Interviewer: The binder covers a surface of loops, short strands and helices on an IrrE N-terminal-like domain-containing protein from Bacillales.

The target is: MPNEIKVGGMIYSVVEKEAVIIDDDRNHAGKCNYTECQIELLSSLNPLRKEQTFFHELTHAILYEAGYMYDEHDEDLVDRFAIVAHQVFKDNWSNDVAVDVTMTYGGEEVSRKVHVTGSRL

The starting antibody Fv is: VH: QVQLQQSGAEVKKPGESLKISCKGSGYTFTSYYIGWVRQMPGKGLEWMGIINPRNSNTRYSPSFQGQVTISADKSISTAYMQWSSLKASDTAMYYCARDAGGYTEESSGYSVGAFGIWGQGTMVTVSS VL: DIQMTQSPSTLSASVGDRVTITCRASQSDFYPFAWYQQKPGKAPKLLIYQAIFLQSGVPSRFSGSESGTEFTLTISSLQPDDFATYYCQQSLFLSYTFGQGTKLEIK

In silico complex, binder last:
């Protein structure tokens, strides 16, 4: 997992936690915090699930930085997109590659380069 | 405390309509999904559908699509299940349950895909 | 669609026994998996989420494991309070599938 990821003009820190909490609820595998620009991952997840969770939270960060409010993120869409985005990464990446990501939201195409570093640290 | 309170038991005849309720308290209702689960007498658990109370987006099990309507009124923190025409085979216990899909203005979480909080159940009896 | 095969359908055991209940999913994916306990006349209670993590307030004698498409619930030392029906459940894209249930009877 990277220690940080650039999303649009923002840098999100990526941290692992023994518990991921929202509203005193510990039943979360991951969390994307838009105010602190931080992605949290549950440290005890197996590596593949941790990668899937990272892509899920990254998708939330992308949507937020693309101008969609926190309550406009359709979780079913995010989950489906993130699973496929994860597979695109796994199928087409070696260590330290850049991938162009293009999405359509509200009829507008958004394209960004995503730089992904292999699981060092 | 986090709680789901369901409406009371119902005794109905075939062909009648019914709407049962599930009221959430002790948490931000619009931040969590509400699922509905049927249990026929002496049988196992069957997932019927789920709703996002914030935007009313729903998903139904294929077995229940078109058979029931799931809705929510976020202004009173309440989810509903509704039948337009009950059948004797609808006799069952109906549970609502909360999935962890929490989010706030500051953050979004990833659901663990499990129901951590359950209502007490609403027994529905449909007899000729 | 996820299909779940839960076994055994009924299990009899004595207090102090180690008990294992198994579910096999038709999909060999790493999607969320849970275990529930239901006592007669009561709503189900979440025991295990994400296949291996105990829900808050669940005794440590309960544990879960996973290997490919096979998931297990283990009770390390059966207590009188553990007689109940147990259900597995897997989710995918906000869709949920329960196993058929295992009735655990204590001799």
């Amino acid at each position: 997992m990277p220690n940080e990821i650039k999303v649009g003009g923002m840098i999100y820190s990526v941290v692992e936690k023994e518990a991921v909490i929202i509203d005193d609820d510990r039943n979360h595998a991951g969390k994307c915090n838009y105010t602190e620009c931080q992605i949290e991952l549950l440290s005890s997840l197996n590596p593949l699930r941790k990668e899937q969770t990272f892509f899920h939270e990254l998708t939330h960060a992308i949507l937020y930085e693309a101008g969609y409010m926190y309550d406009e993120h359709d979780e079913d869409l995010v989950d489906r997109f993130a699973i496929v985005a994860h597979q695109v990464f796994k199928d087409n990446w070696s260590n330290d590659v850049a991938v162009d990501v293009t999405m359509t939201y509200g009829g507008e195409e958004v394209s960004r380069k995503v730089h992904v570093t292999g699981s060092r640290l | 405390q986090v709680q789901l309170q369901q409406s009371g038991a119902e005794v109905k005849k075939p062909g009648e309509s019914l709407k049962i309720s599930c009221k959430g308290s002790g948490y931000t209702f619009t931040s969590y999904y509400i699922g509905w689960v049927r249990q026929m007498p002496g049988k196992g658990l069957e997932w019927m559908g789920i709703i996002n109370p914030r935007n009313s987006n729903t998903r139904y099990s294929p077995s229940f699509q078109g058979q029931v309507t799931i809705s929510a009124d976020k202004s009173i923190s309440t989810a509903y299940m509704q039948w337009s025409s009950l059948k004797a085979s609808d006799t069952a216990m109906y549970y609502c349950a909360r999935d962890a899909g929490g989010y706030t203005e500051e953050s979004s979480g990833y659901s663990v895909g499990a129901f951590g909080i359950w209502g007490q159940g609403t027994m529905v009896t449909v007899s000729s | 669609d996820i299909q779940m095969t839960q076994s055994p359908s009924t299990l009899s055991a004595s207090v102090g026994d180690r008990v294992t209940i198994t579910c096999r999913a038709s999909q060999s994916d790493f999607y969320p998996f849970a275990w529930y306990q239901q006592k007669p006349g009561k709503a189900p209670k979440l025991l295990i989420y994400q296949a291996i993590f105990l829900q808050s307030g669940v005794p440590s004698r309960f544990s879960g494991s996973e290997s490919g498409t096979e998931f297990t619930l283990t009770i390390s030392s059966l207590q009188p309070d553990d007689f109940a029906t147990y259900y597995c459940q897997q989710s995918l894209f906000l869709s949920y599938t329960f196993g058929q249930g295992t009735k655990l009877e204590i001799k």

How should we read the residues and results?

Designer: H: and L: mark the binder's heavy and light chains, target residues have no prefix, and numbering is sequential along each chain. Structures and binding outcomes alike come from computation, not measurement. Each mutant is compared with the incumbent, the best design so far.

Interviewer: How would H:S107Y with H:S108N, in CDR-H3, change engagement with the target?

Designer: It weakens predicted engagement. Originally H:S107 rests against K31 and N33, while H:S108 pairs backbones with C32 and hydrogen-bonds to Y34. The mutant has no reliable pose, so its contacts cannot explain why.

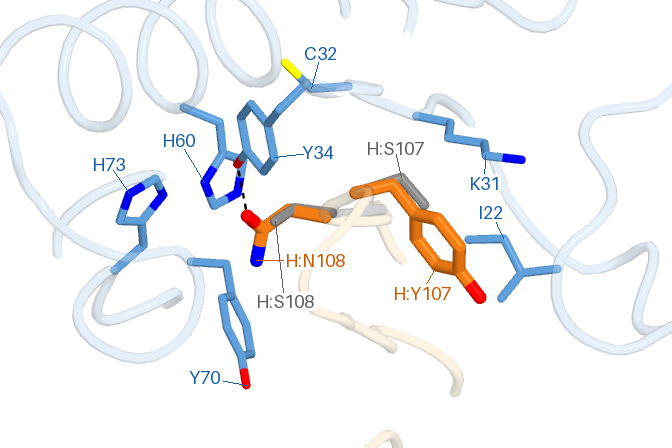
H:S107Y and H:S108N near K31, C32 and Y34, with old side chains gray, new ones orange and target residues blue. The close-ups each come from a single predicted structure, whose polar contacts are dashed; the discussion ignores those that don't recur across predictions.

Interviewer: Do H:A100E and H:V112L, also in CDR-H3, favour binding?

Designer: They are predicted to disfavour it. Both original residues touch N27, and H:V112 also meets H28. Glutamate near D25 might be repelled, but with the mutant's placement uncertain, that is a guess.

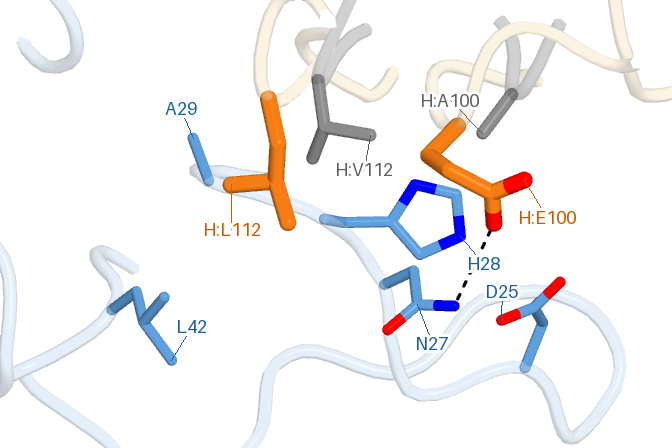
H:A100E and H:V112L beside D25, N27 and H28.

Interviewer: Would H:E105L with L:F93Q strengthen the grip?

Designer: No, the modelled grip weakens. H:E105 lies against Y70, and L:F93, in CDR-L3, against R80 and I83. Glutamine may cover that helix less well than a ring, though no dependable pose emerges to show it.

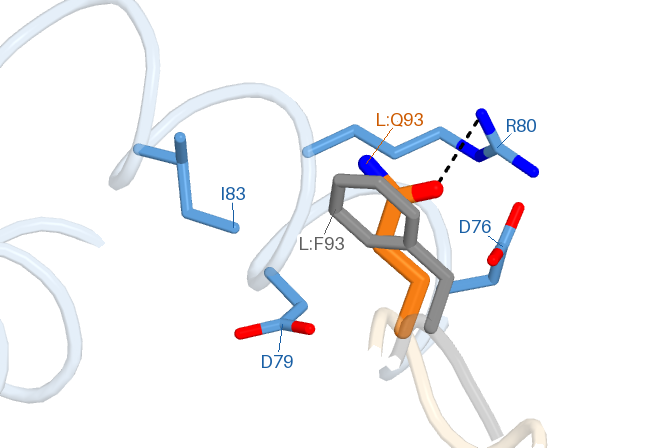
L:F93Q near D79, R80 and I83.

Interviewer: Is H:T28R with H:Y110H harmful or helpful to the complex?

Designer: Harmful, by prediction. H:T28, in CDR-H1, only grazes D23, whereas H:Y110 pairs backbones with A29 and G30, packs against T53 and H56, and hydrogen-bonds to D79. Histidine may be too short to reach D79, but the new arrangement is unresolved.

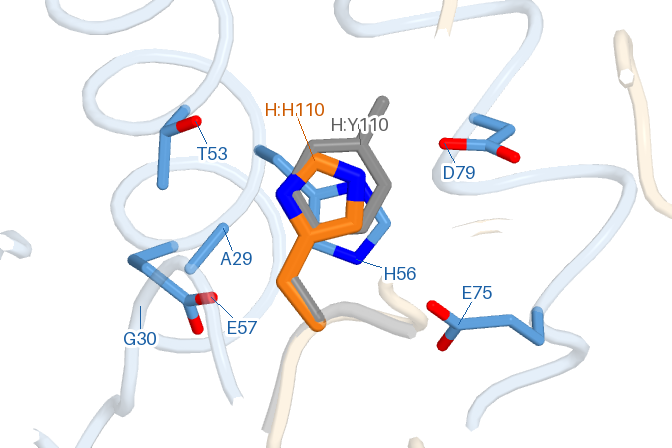
H:Y110H among T53, H56 and D79.

Interviewer: What do H:S108Y and H:S111V do to engagement?

Designer: They weaken it in the model. H:S108 nestles against Y34 and H60, while H:S111 has no lasting target contact. The mutant cannot be placed confidently, leaving the cause open.

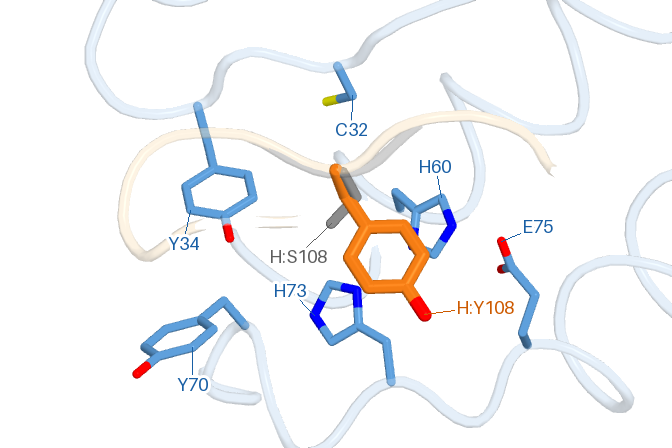
H:S108Y near C32, Y34 and H60.

Interviewer: Does H:T28H with L:F30L favour binding or disfavour it?

Designer: Neither, the prediction suggests. Histidine packs against D23 more fully than threonine. In CDR-L1, leucine keeps the L48 contact but loses a backbone hydrogen bond to R49. The changes may offset each other, and the starting design remains the incumbent.

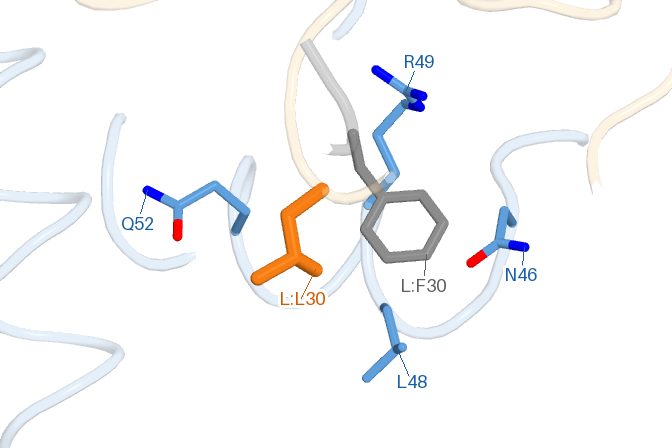
L:F30L beside L48 and R49.

Interviewer: Would H:S108N with H:V112F tighten the grip?

Designer: Yes, predicted binding strengthens, making this the incumbent. Asparagine keeps serine's contacts, and its amide, able to donate and accept, adds hydrogen bonds to H73 and the Y70 backbone. H:F112 reaches beyond valine's N27 and H28 to nonpolar A29, L42 and L45, and pairs backbones with N27. Either mutation could contribute. Since H:S108N also appears in the poorer mutant with H:S107Y, its partner evidently matters.

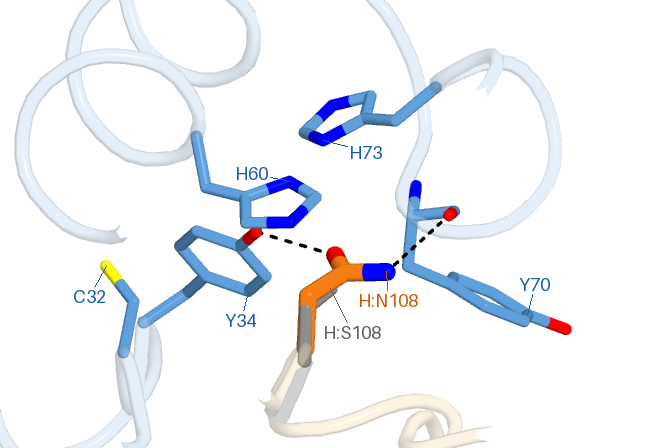
H:S108N among Y34, H60, Y70 and H73.

Interviewer: Are L:P32F and L:L94S harmful or helpful?

Designer: Helpful in the model, and both carry forward. In CDR-L1, proline has no steady contact, while phenylalanine brushes A29, R49 and Q52. Position L:94, in CDR-L3, only skims D76 either way. Nearby, L:F30 gains packing against I83 and L:Y31 a backbone hydrogen bond to R49, so replacing proline may let the loop settle differently.

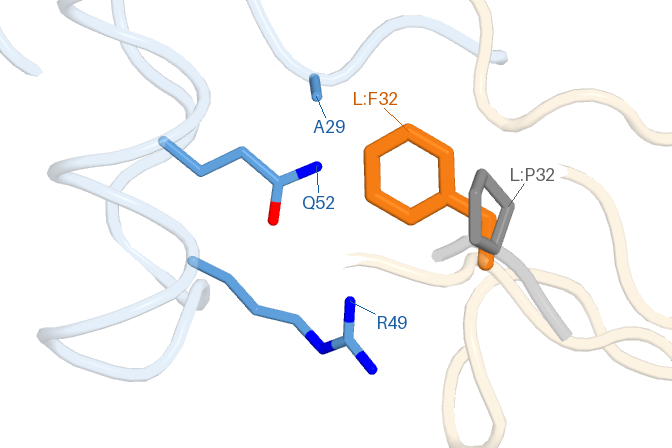
L:P32F near A29, R49 and Q52.

Interviewer: How would H:N57K with H:N108V change engagement?

Designer: Computed engagement weakens. Lysine, in CDR-H2, turns a faint contact with D74 into a salt bridge. Valine keeps the C32 backbone pairing but loses the hydrogen bonds to Y34, H73 and Y70, and H:F112 loses its N27 pairing. Those losses probably outweigh the bridge.

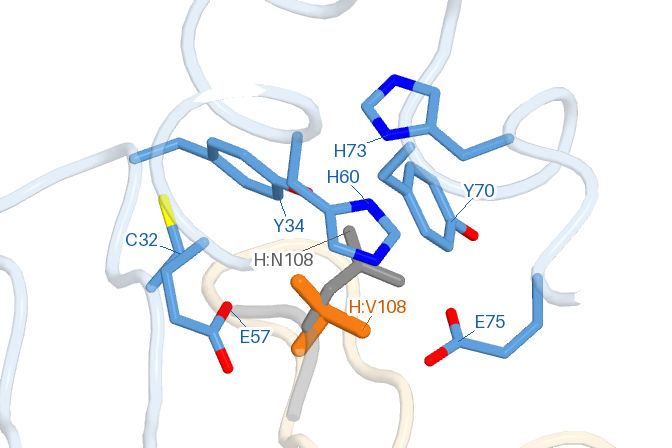
H:N108V among C32, Y34, Y70 and H73.

Interviewer: Do H:E106N and H:Y110R favour binding?

Designer: Predicted binding stays about level, so the incumbent stands. H:N106 keeps the backbone pairing with Y34. Arginine retains tyrosine's backbone bonds and packing against T53 and H56, while trading hydrogen bonds with Q52 and D79 for one with T53 and a salt bridge with D79. It seems to fill a similar role.

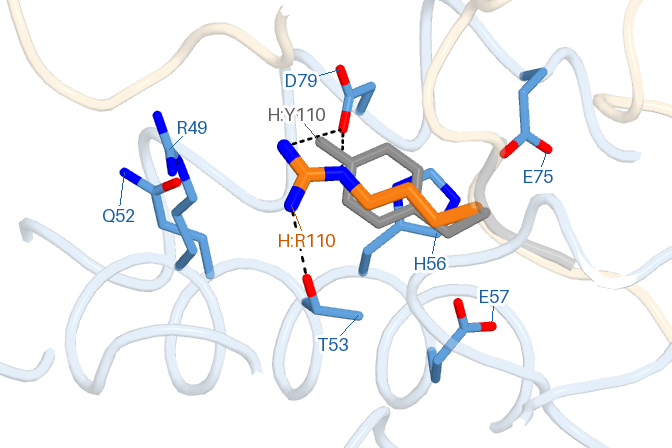
H:Y110R among Q52, T53, H56 and D79.

Interviewer: Would H:Y32R with L:F93Y strengthen the grip?

Designer: No, the grip is expected to weaken. In CDR-H1, arginine forms salt bridges with D23 and D25, where tyrosine packs and bonds to the I22 backbone. But L:Y93 keeps I83 while losing D79 and R80, and H:Y110 and L:F30 lose hydrogen bonds to Q52. Bridges that must compete with water may not repay that.

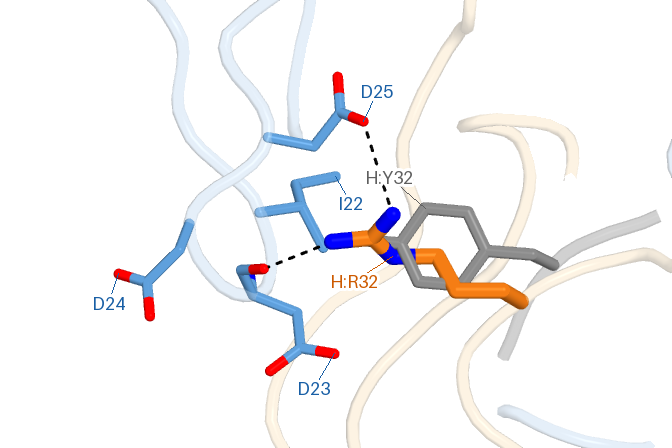
H:Y32R beside I22, D23 and D25.

Interviewer: Is H:S31R with L:F53Y harmful or helpful?

Designer: Helpful, as modelled, and this becomes the incumbent. H:R31, in CDR-H1, hardly reaches D23, just like serine. In CDR-L2, tyrosine preserves the ring's packing against L42 and S44 and adds a hydrogen bond to S44. That is a plausible cause, though neither mutation appears alone.

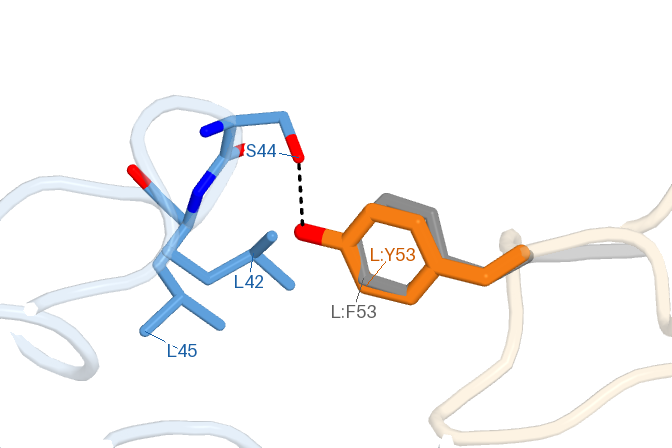
L:F53Y beside L42, S44 and L45.

Interviewer: How would H:N108Y with H:Y110F affect engagement?

Designer: Predicted engagement falls sharply. H:Y108 keeps asparagine's packing but loses its hydrogen bonds to Y34 and H73. H:F110, lacking a hydroxyl, loses those to Q52 and D79. The rings still make contact, which suggests that packing cannot replace polar pairing here.

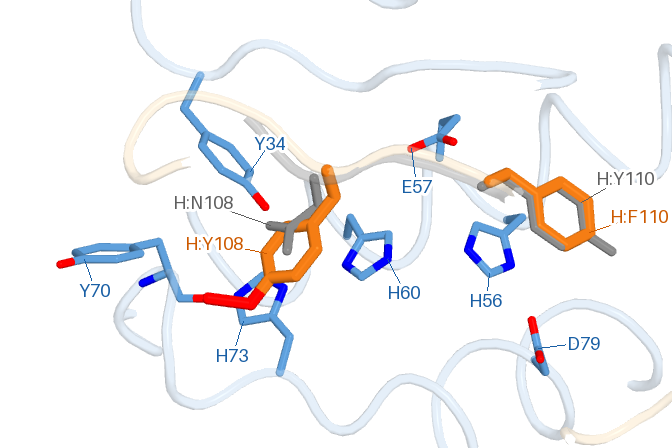
H:N108Y and H:Y110F near Y34, H56, H73 and D79.

Interviewer: Do H:A100S and L:F30H favour binding or disfavour it?

Designer: They disfavour it in the prediction. Serine hydrogen-bonds to N27, where alanine simply packs, but the more polar histidine gives up phenylalanine's contact with I83. L:Y31 also loses its bond to R49, and L:Y53 its bond to S44. A new salt bridge between L:D29 and R49 apparently cannot compensate.

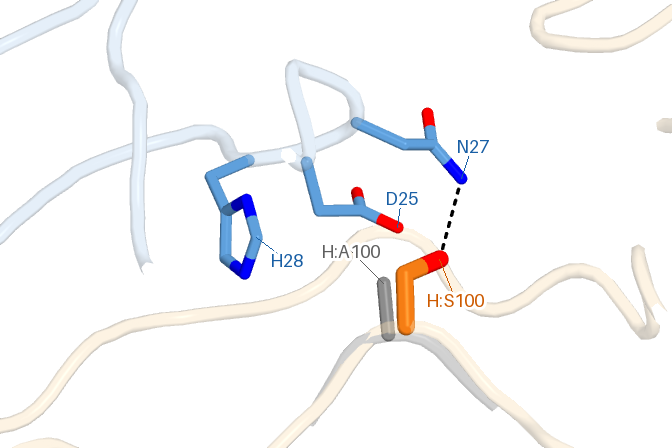
H:A100S near D25, N27 and H28.

Interviewer: Which design comes out best overall?

Designer: The one carrying H:S31R, H:S108N, H:V112F, L:P32F, L:F53Y and L:L94S. Its predicted binding is far better than the start's, and its interface is modelled with confidence.

Its sequence is: VH: QVQLQQSGAEVKKPGESLKISCKGSGYTFTRYYIGWVRQMPGKGLEWMGIINPRNSNTRYSPSFQGQVTISADKSISTAYMQWSSLKASDTAMYYCARDAGGYTEESNGYSFGAFGIWGQGTMVTVSS VL: DIQMTQSPSTLSASVGDRVTITCRASQSDFYFFAWYQQKPGKAPKLLIYQAIYLQSGVPSRFSGSESGTEFTLTISSLQPDDFATYYCQQSLFSSYTFGQGTKLEIK

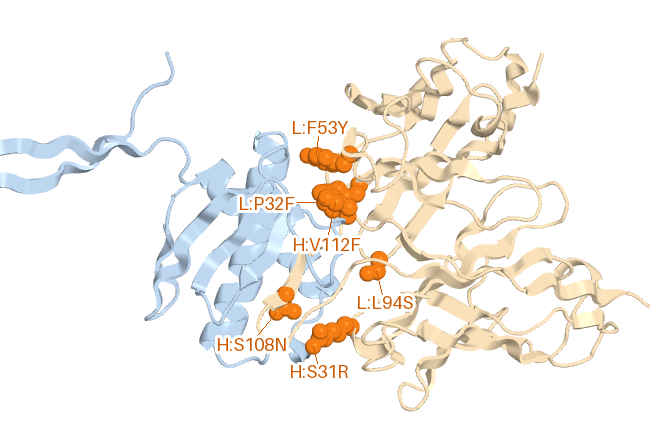
The final complex, with the target pale blue, the binder pale orange and side chains that differ from the start as orange spheres.

Interviewer: What does this target want from a binder?

Designer: The predictions favour a CDR-H3 that pairs backbones with N27, A29, G30, C32 and Y34. They favour asparagine at H:108 to bond with Y34, Y70 and H73, a long polar side chain at H:110, tyrosine or arginine, to reach D79, and phenylalanine at H:112 against L42 and L45. On the light chain, they favour phenylalanine at L:30 and L:93 against I83, phenylalanine at L:32 beside R49, and tyrosine at L:53 for S44.

They argue against stripping the polar contacts from H:108 and H:110, making the rings beside I83 more polar, or adding outlying salt bridges at the expense of existing contacts. Because the mutations come in pairs, each single-position preference remains an inference.